User: The target is a DUF3225 domain-containing protein from an unclassified Pantoea, possibly just one domain of it. The site spans a helix and neighbouring strands, and the binder is a nanobody.

Target: MIMNDPKTVREITDIVKAYDKALIENDLDAINAFFLNSEEIVRYGPNENLYGAKAIAAFRAARPAGPKPRSVTAIHVIVTGKDHAIAHTEFFTPDSDKCGRQTQCWSRFPDGWKIIGAHVSYIS

Starting nanobody: QVQLVESGGGLVQAGGSLRLSCAASGRTFEIQVTGWFRQAPGKEREIVGAISNRNGKTYYADSVRGRVTISRDYAQNTVYLQMNSLKPEDTAVYYCAAAPIDYGPYSGPDYYYDYWGQGTQVTVSS

The predicted pose of the binder on its target:
Amino acid sequence: MIMNDPKTVREITDIVKAYDKALIENDLDAINAFFLNSEEIVRYGPNENLYGAKAIAAFRAARPAGPKPRSVTAIHVIVTGKDHAIAHTEFFTPDSDKCGRQTQCWSRFPDGWKIIGAHVSYIS
Amino acid sequence: QVQLVESGGGLVQAGGSLRLSCAASGRTFEIQVTGWFRQAPGKEREIVGAISNRNGKTYYADSVRGRVTISRDYAQNTVYLQMNSLKPEDTAVYYCAAAPIDYGPYSGPDYYYDYWGQGTQVTVSS
């Protein structure tokens, strides 16, 4: 099994940065498009458990101010084969000294890379 | 703003050693990774190696692996590039650069780096 193919690592890194841009802009259509349209995916947030693409989209729609602005400080990527990746993003928000951590599980589908699972938490 | 100043370049004999310094000033808390790059005449700028300001891990290009060491002095906001077993092919202008995001071992692309020093010449004679 190929590990960490450089082209695929760059591809995932760029997509993760695009996801972060969509979050900062609170672009709901763009954010939702990154997630696989399946009721089997799960997103664990800091204060909520979201089961399925519909729940994820509904959560974001109910949050008119959007997420807090954040500054990304690290992106760690691991790729297995050419179609699966995990990305870890570390970030800070302006009103906290707590490090945020976001893990995303990505798989390649015919219409592009999609998040099939996600977890966001804060340290200490 | 971040300012970076390289020093320690010069003329050295093949097989010799040289240590370059990169002193950072200004808003240095914004720096997550410091990288060393080099550009030989007529060639594209290439990564030599990088050090994470977050955890101190280092990453090196294959062309220099085993011959260079990057280290950091946190008290002086200075990053060093120790080069050993120097070859004429190592002749280049060496730049330090700083980036706001730590990509781990994938910190090689120069477009990730927002701040650049003016460079210091290293010349290796046979």

How do they meet?

Reply: Mainly through the nanobody's CDR3 loop, which lies along the target's Val72–Ile75 strand and reaches the helix. Numbering is sequential along each chain, rather than by an antibody scheme. All structures and outcomes here are computed predictions, not measurements.

User: Does Asp102Gly in CDR3 improve or worsen binding?

Reply: It is predicted to worsen it sharply. Asp102 pairs backbone to backbone with target Thr73 and Ile75 and rests against Ala74; the variant has no reliable placement. Glycine can make those hydrogen bonds too, so added flexibility or lost packing may be responsible.

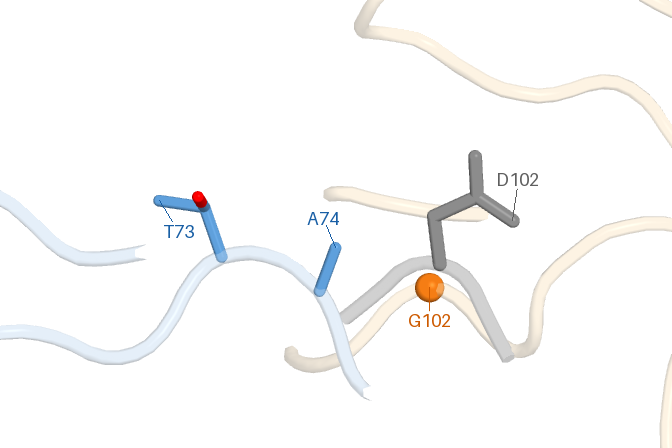
Asp102Gly by target Thr73 and Ala74, with the old side chain gray, the new orange and target residues blue. These views use one predicted model apiece and draw its polar contacts as dashes; some don't hold up in repeat predictions, and the text doesn't count them.

User: Does Arg54Ser/Tyr111Gln gain or lose affinity?

Reply: Neither; predicted affinity is about unchanged. In CDR2, Ser54 gives up arginine's salt bridge to target Glu90 and its contacts with Thr73 and Ala74. In CDR3, Gln111 preserves tyrosine's hydrogen bond to target Arg10, which binder Pro109 now packs against. The salt bridge seems dispensable in this combination.

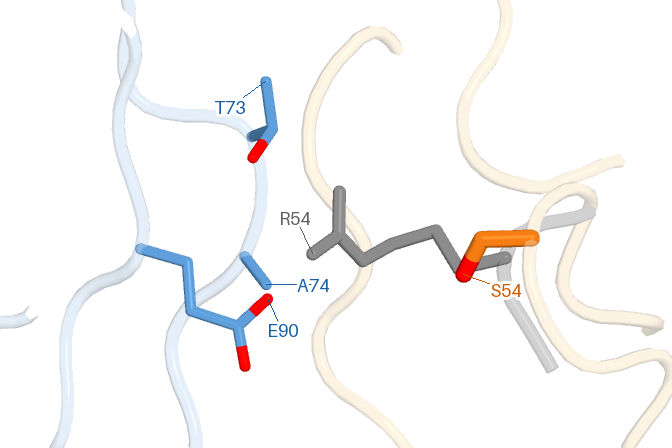
Arg54Ser with target Thr73, Ala74 and Glu90.

User: Rate Tyr103Asp in CDR3: helps, hurts, or neutral?

Reply: It hurts badly in the prediction. Tyr103 bridges helix and strand, touching target Thr13 and Ile75 and hydrogen-bonding to Lys17. With aspartate, docking becomes uncertain. A short, charged side chain probably cannot replace the ring, even with a lysine nearby.

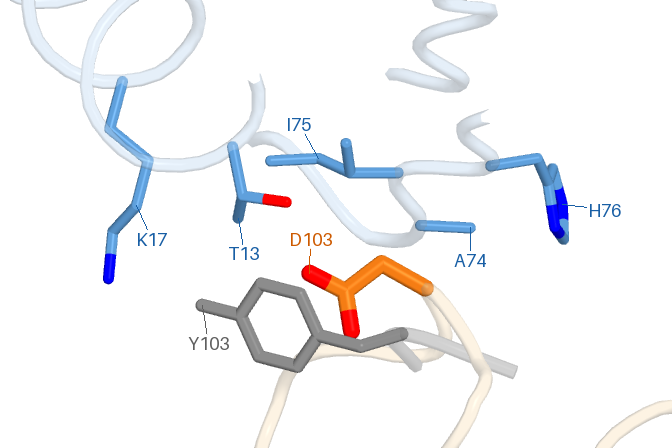
Tyr103Asp, overlaid on the baseline pose, with target Thr13, Lys17, Ile75 and their neighbours.

User: Can you tell me whether Ile101Leu/Tyr111Ser, both in CDR3, improves or worsens binding?

Reply: It greatly worsens predicted binding. Ile101 nestles against target Val72, Ala74 and Ile75, while Tyr111 bonds to Arg10. The variant finds no dependable pose, and either mutation could be responsible.

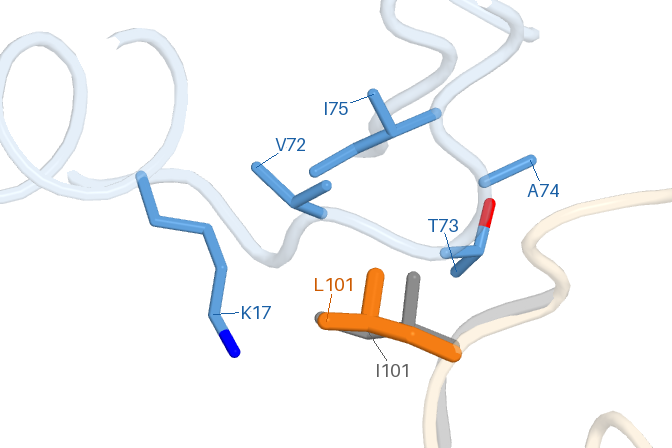
Ile101Leu with target Lys17 and Val72 through Ile75.

User: Does Glu30Arg in CDR1 raise or lower affinity?

Reply: Neither, as modelled. Position 30 makes no lasting target contact with either residue, which may be why reversing its charge matters little.

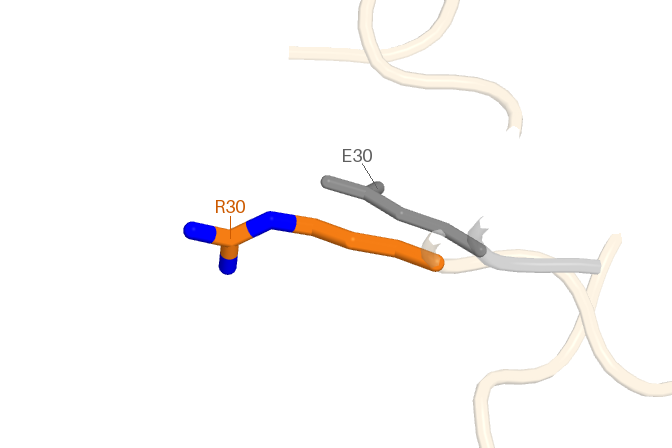
Glu30Arg, with no target residue close enough to draw.

User: How would you rate Gln32Pro/Tyr111His?

Reply: It is predicted to hurt. In CDR1, Gln32 leans on target Thr73, whereas proline only grazes it. His111 also loses the hydrogen bond to target Arg10. Both losses could contribute.

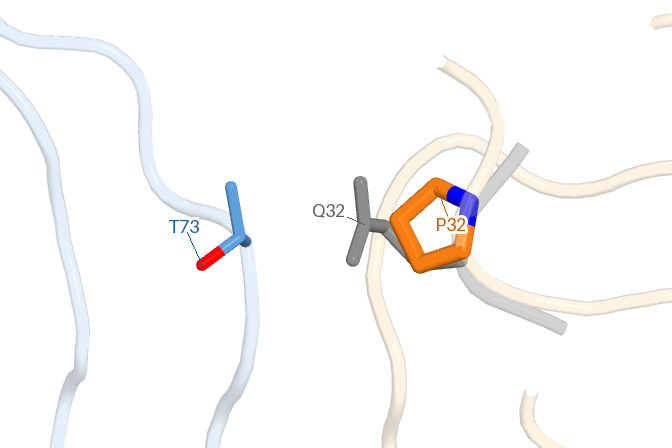
Gln32Pro beside target Thr73.

User: Does Asn53Gly in CDR2 improve or worsen binding?

Reply: Neither; it looks neutral in the prediction. Neither residue holds a contact with the target, and the loop apparently tolerates glycine.

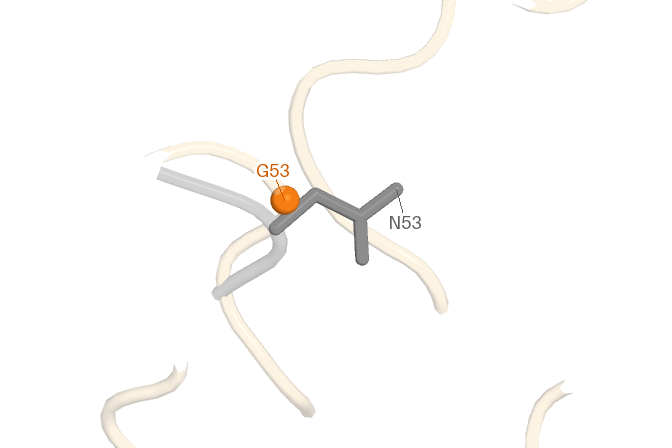
Asn53Gly, with no target residue near enough to show.

User: Does Ile101Thr gain or lose affinity?

Reply: It loses a great deal of predicted affinity. Isoleucine's packing against target Val72, Ala74 and Ile75 gives way to an unresolved pose. Threonine branches similarly but is smaller and polar, suggesting this patch needs hydrophobic bulk.

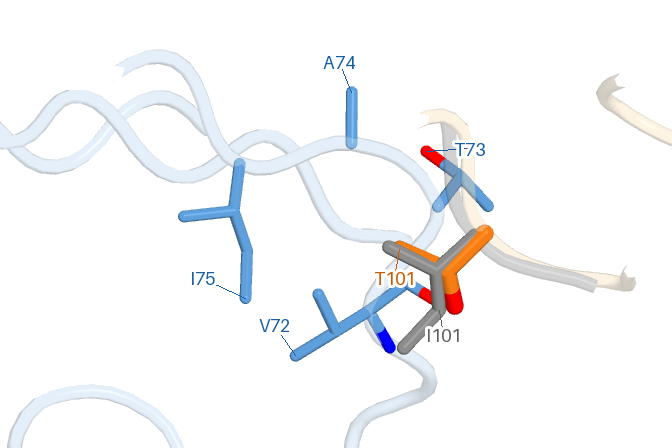
Ile101Thr, superimposed on the baseline pose, with target Val72 through Ile75.

User: Rate Arg54Tyr/Ile101Leu/Tyr103Leu/Tyr111His.

Reply: It hurts predicted binding severely. The original residues together engage the target's strand, Glu90 and helix, and the variant cannot be placed with confidence. No single mutation can be blamed.

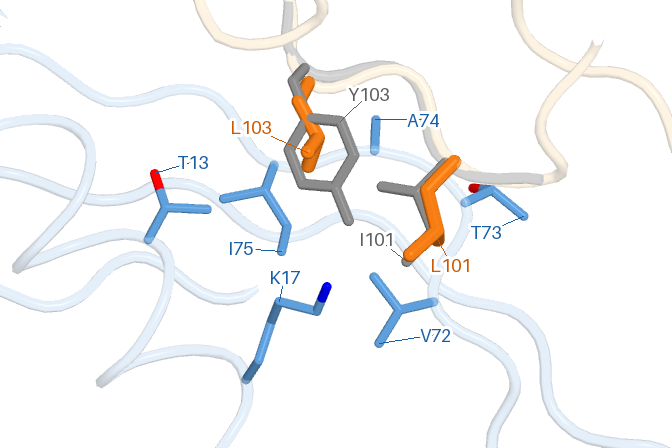
Ile101Leu and Tyr103Leu, laid onto the baseline pose, with target Thr13, Lys17 and Val72 through Ile75.

User: Does Glu30Arg/Lys57Asn/Tyr106Asn/Pro109Tyr improve or worsen binding?

Reply: It is predicted to improve it, and becomes the baseline. In CDR3, Asn106 keeps tyrosine's contact with target Val9 and adds a hydrogen bond to the Val77 backbone. Pro109 only brushes target Arg10, whereas Tyr109 rests on Pro6, and binder Tyr112 now meets target Thr13. Arg30 and CDR2's Asn57, like their predecessors, have no stable contact. The wider CDR3 footprint is a plausible cause, though no mutation is isolated.

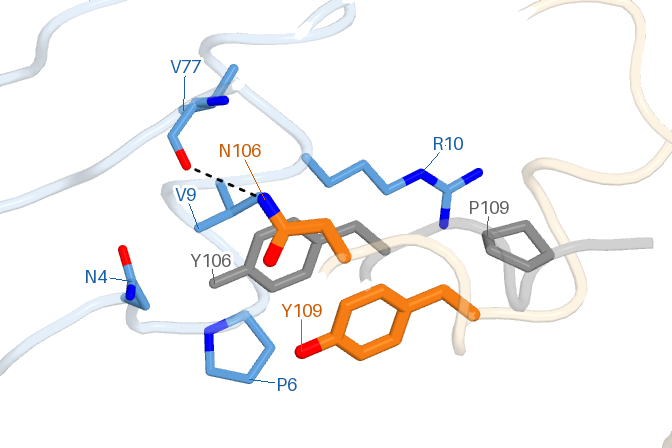
Tyr106Asn and Pro109Tyr with target Asn4, Pro6, Val9, Arg10 and Val77.

User: Does Pro100Glu in CDR3 gain or lose affinity?

Reply: It gains predicted affinity and is carried forward. Both residues merely skim target Val72 and Thr73, so the contacts don't explain it. Removing proline's constraint might let the adjoining segment settle better.

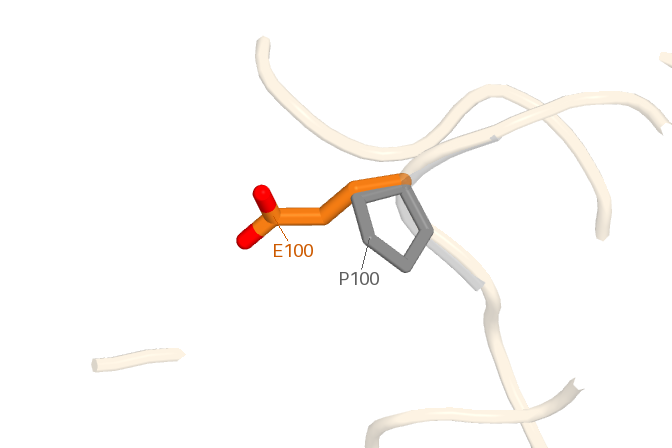
Pro100Glu, with no target residue within drawing range.

User: Does Ser107Asn in CDR3 help or hurt?

Reply: Neither in the prediction, so the baseline stays. Position 107 has no persistent target contact either way. Binder Arg54 gains packing on target Thr73 while Asn106 loses its bond to Val77, changes that may offset each other or simply matter little.

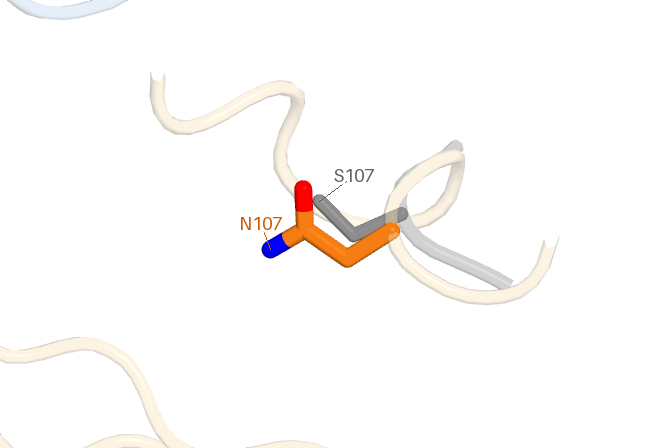
Ser107Asn, with no target residue close enough to appear.

User: Can you tell me whether Ile101Leu/Tyr111Glu improves or worsens binding?

Reply: It is predicted to worsen it greatly. Leu101 touches target Val72 and Thr73 but loses Ala74 and Ile75. Glu111 replaces tyrosine's packing on target Arg10 with a salt bridge. Every variant with Leu101 fares badly, suggesting that isoleucine's shape matters, although leucine never appears alone.

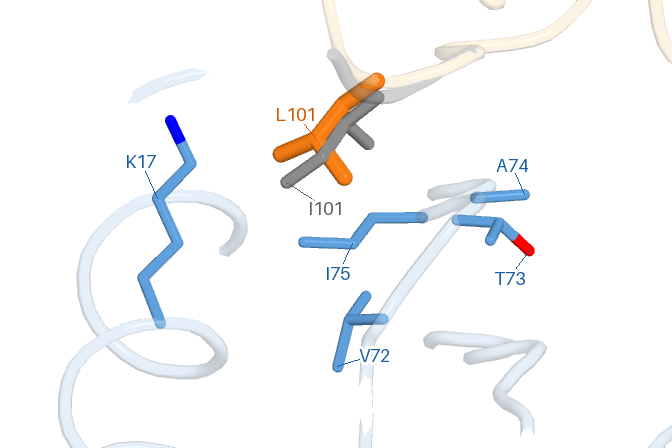
Ile101Leu against target Val72 through Ile75, with Lys17 also drawn.

User: Does Tyr103Phe gain or lose affinity?

Reply: It loses predicted affinity. Phenylalanine retains the packing on target Thr13, Lys17 and Ile75 but lacks the hydroxyl that bonds to Lys17. The loss is milder than with aspartate on the earlier baseline, suggesting that ring and hydroxyl both contribute.

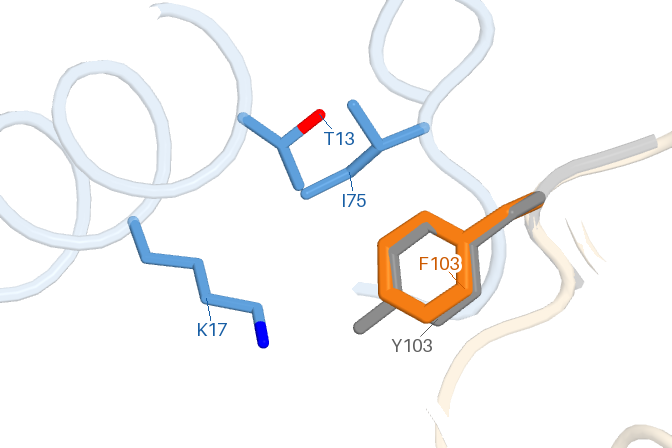
Tyr103Phe with target Thr13, Lys17 and Ile75.

User: Rate Ser52Arg/Asn55Asp in CDR2.

Reply: It helps predicted binding and becomes the baseline. Neither original residue steadily touches the target. Arg52 just reaches target His76, and Asp55 still has no stable contact, so the contacts offer little explanation.

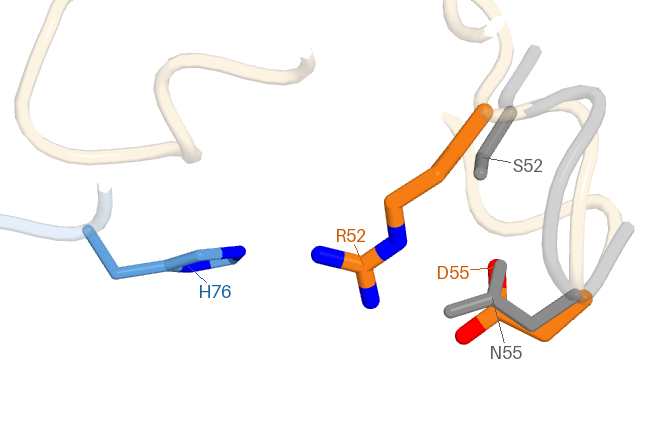
Ser52Arg and Asn55Asp near target His76.

User: Which design is best overall?

Reply: The one carrying Glu30Arg/Ser52Arg/Asn55Asp/Lys57Asn/Pro100Glu/Tyr106Asn/Pro109Tyr. It is predicted to bind far better than the start, with a confidently modelled interface.

Final nanobody: QVQLVESGGGLVQAGGSLRLSCAASGRTFRIQVTGWFRQAPGKEREIVGAIRNRDGNTYYADSVRGRVTISRDYAQNTVYLQMNSLKPEDTAVYYCAAAEIDYGPNSGYDYYYDYWGQGTQVTVSS

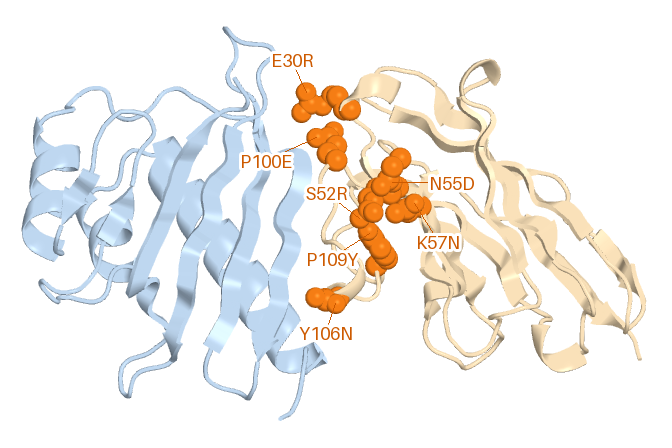
The final complex, with the target pale blue, the binder pale orange and side chains that differ from the start as orange spheres.

User: What does this target want from a binder?

Reply: The predictions favor an intact CDR3 core: hydrophobic, beta-branched Ile101 against target Val72–Ile75, Asp102 pairing with that strand's backbone, and Tyr103 offering a ring to Thr13 and Ile75 and a hydroxyl to Lys17.

Around that core, the best design has polar Asn106 bonding to target Asn4 and Val77, Tyr111 against Arg10, and Tyr112 packing on Thr13 and Lys17 while bonding to Asp14. Binder Gln32 and Arg54 add contacts with target Thr73 and Glu90, respectively. Glutamate is favored over proline at binder position 100, and the Arg52/Asp55 pair is favored for unclear reasons.

Avoid glycine at 102, threonine and probably leucine at 101, and replacing Tyr103. The predictions give little reason to pursue salt bridges at the expense of that core's fit.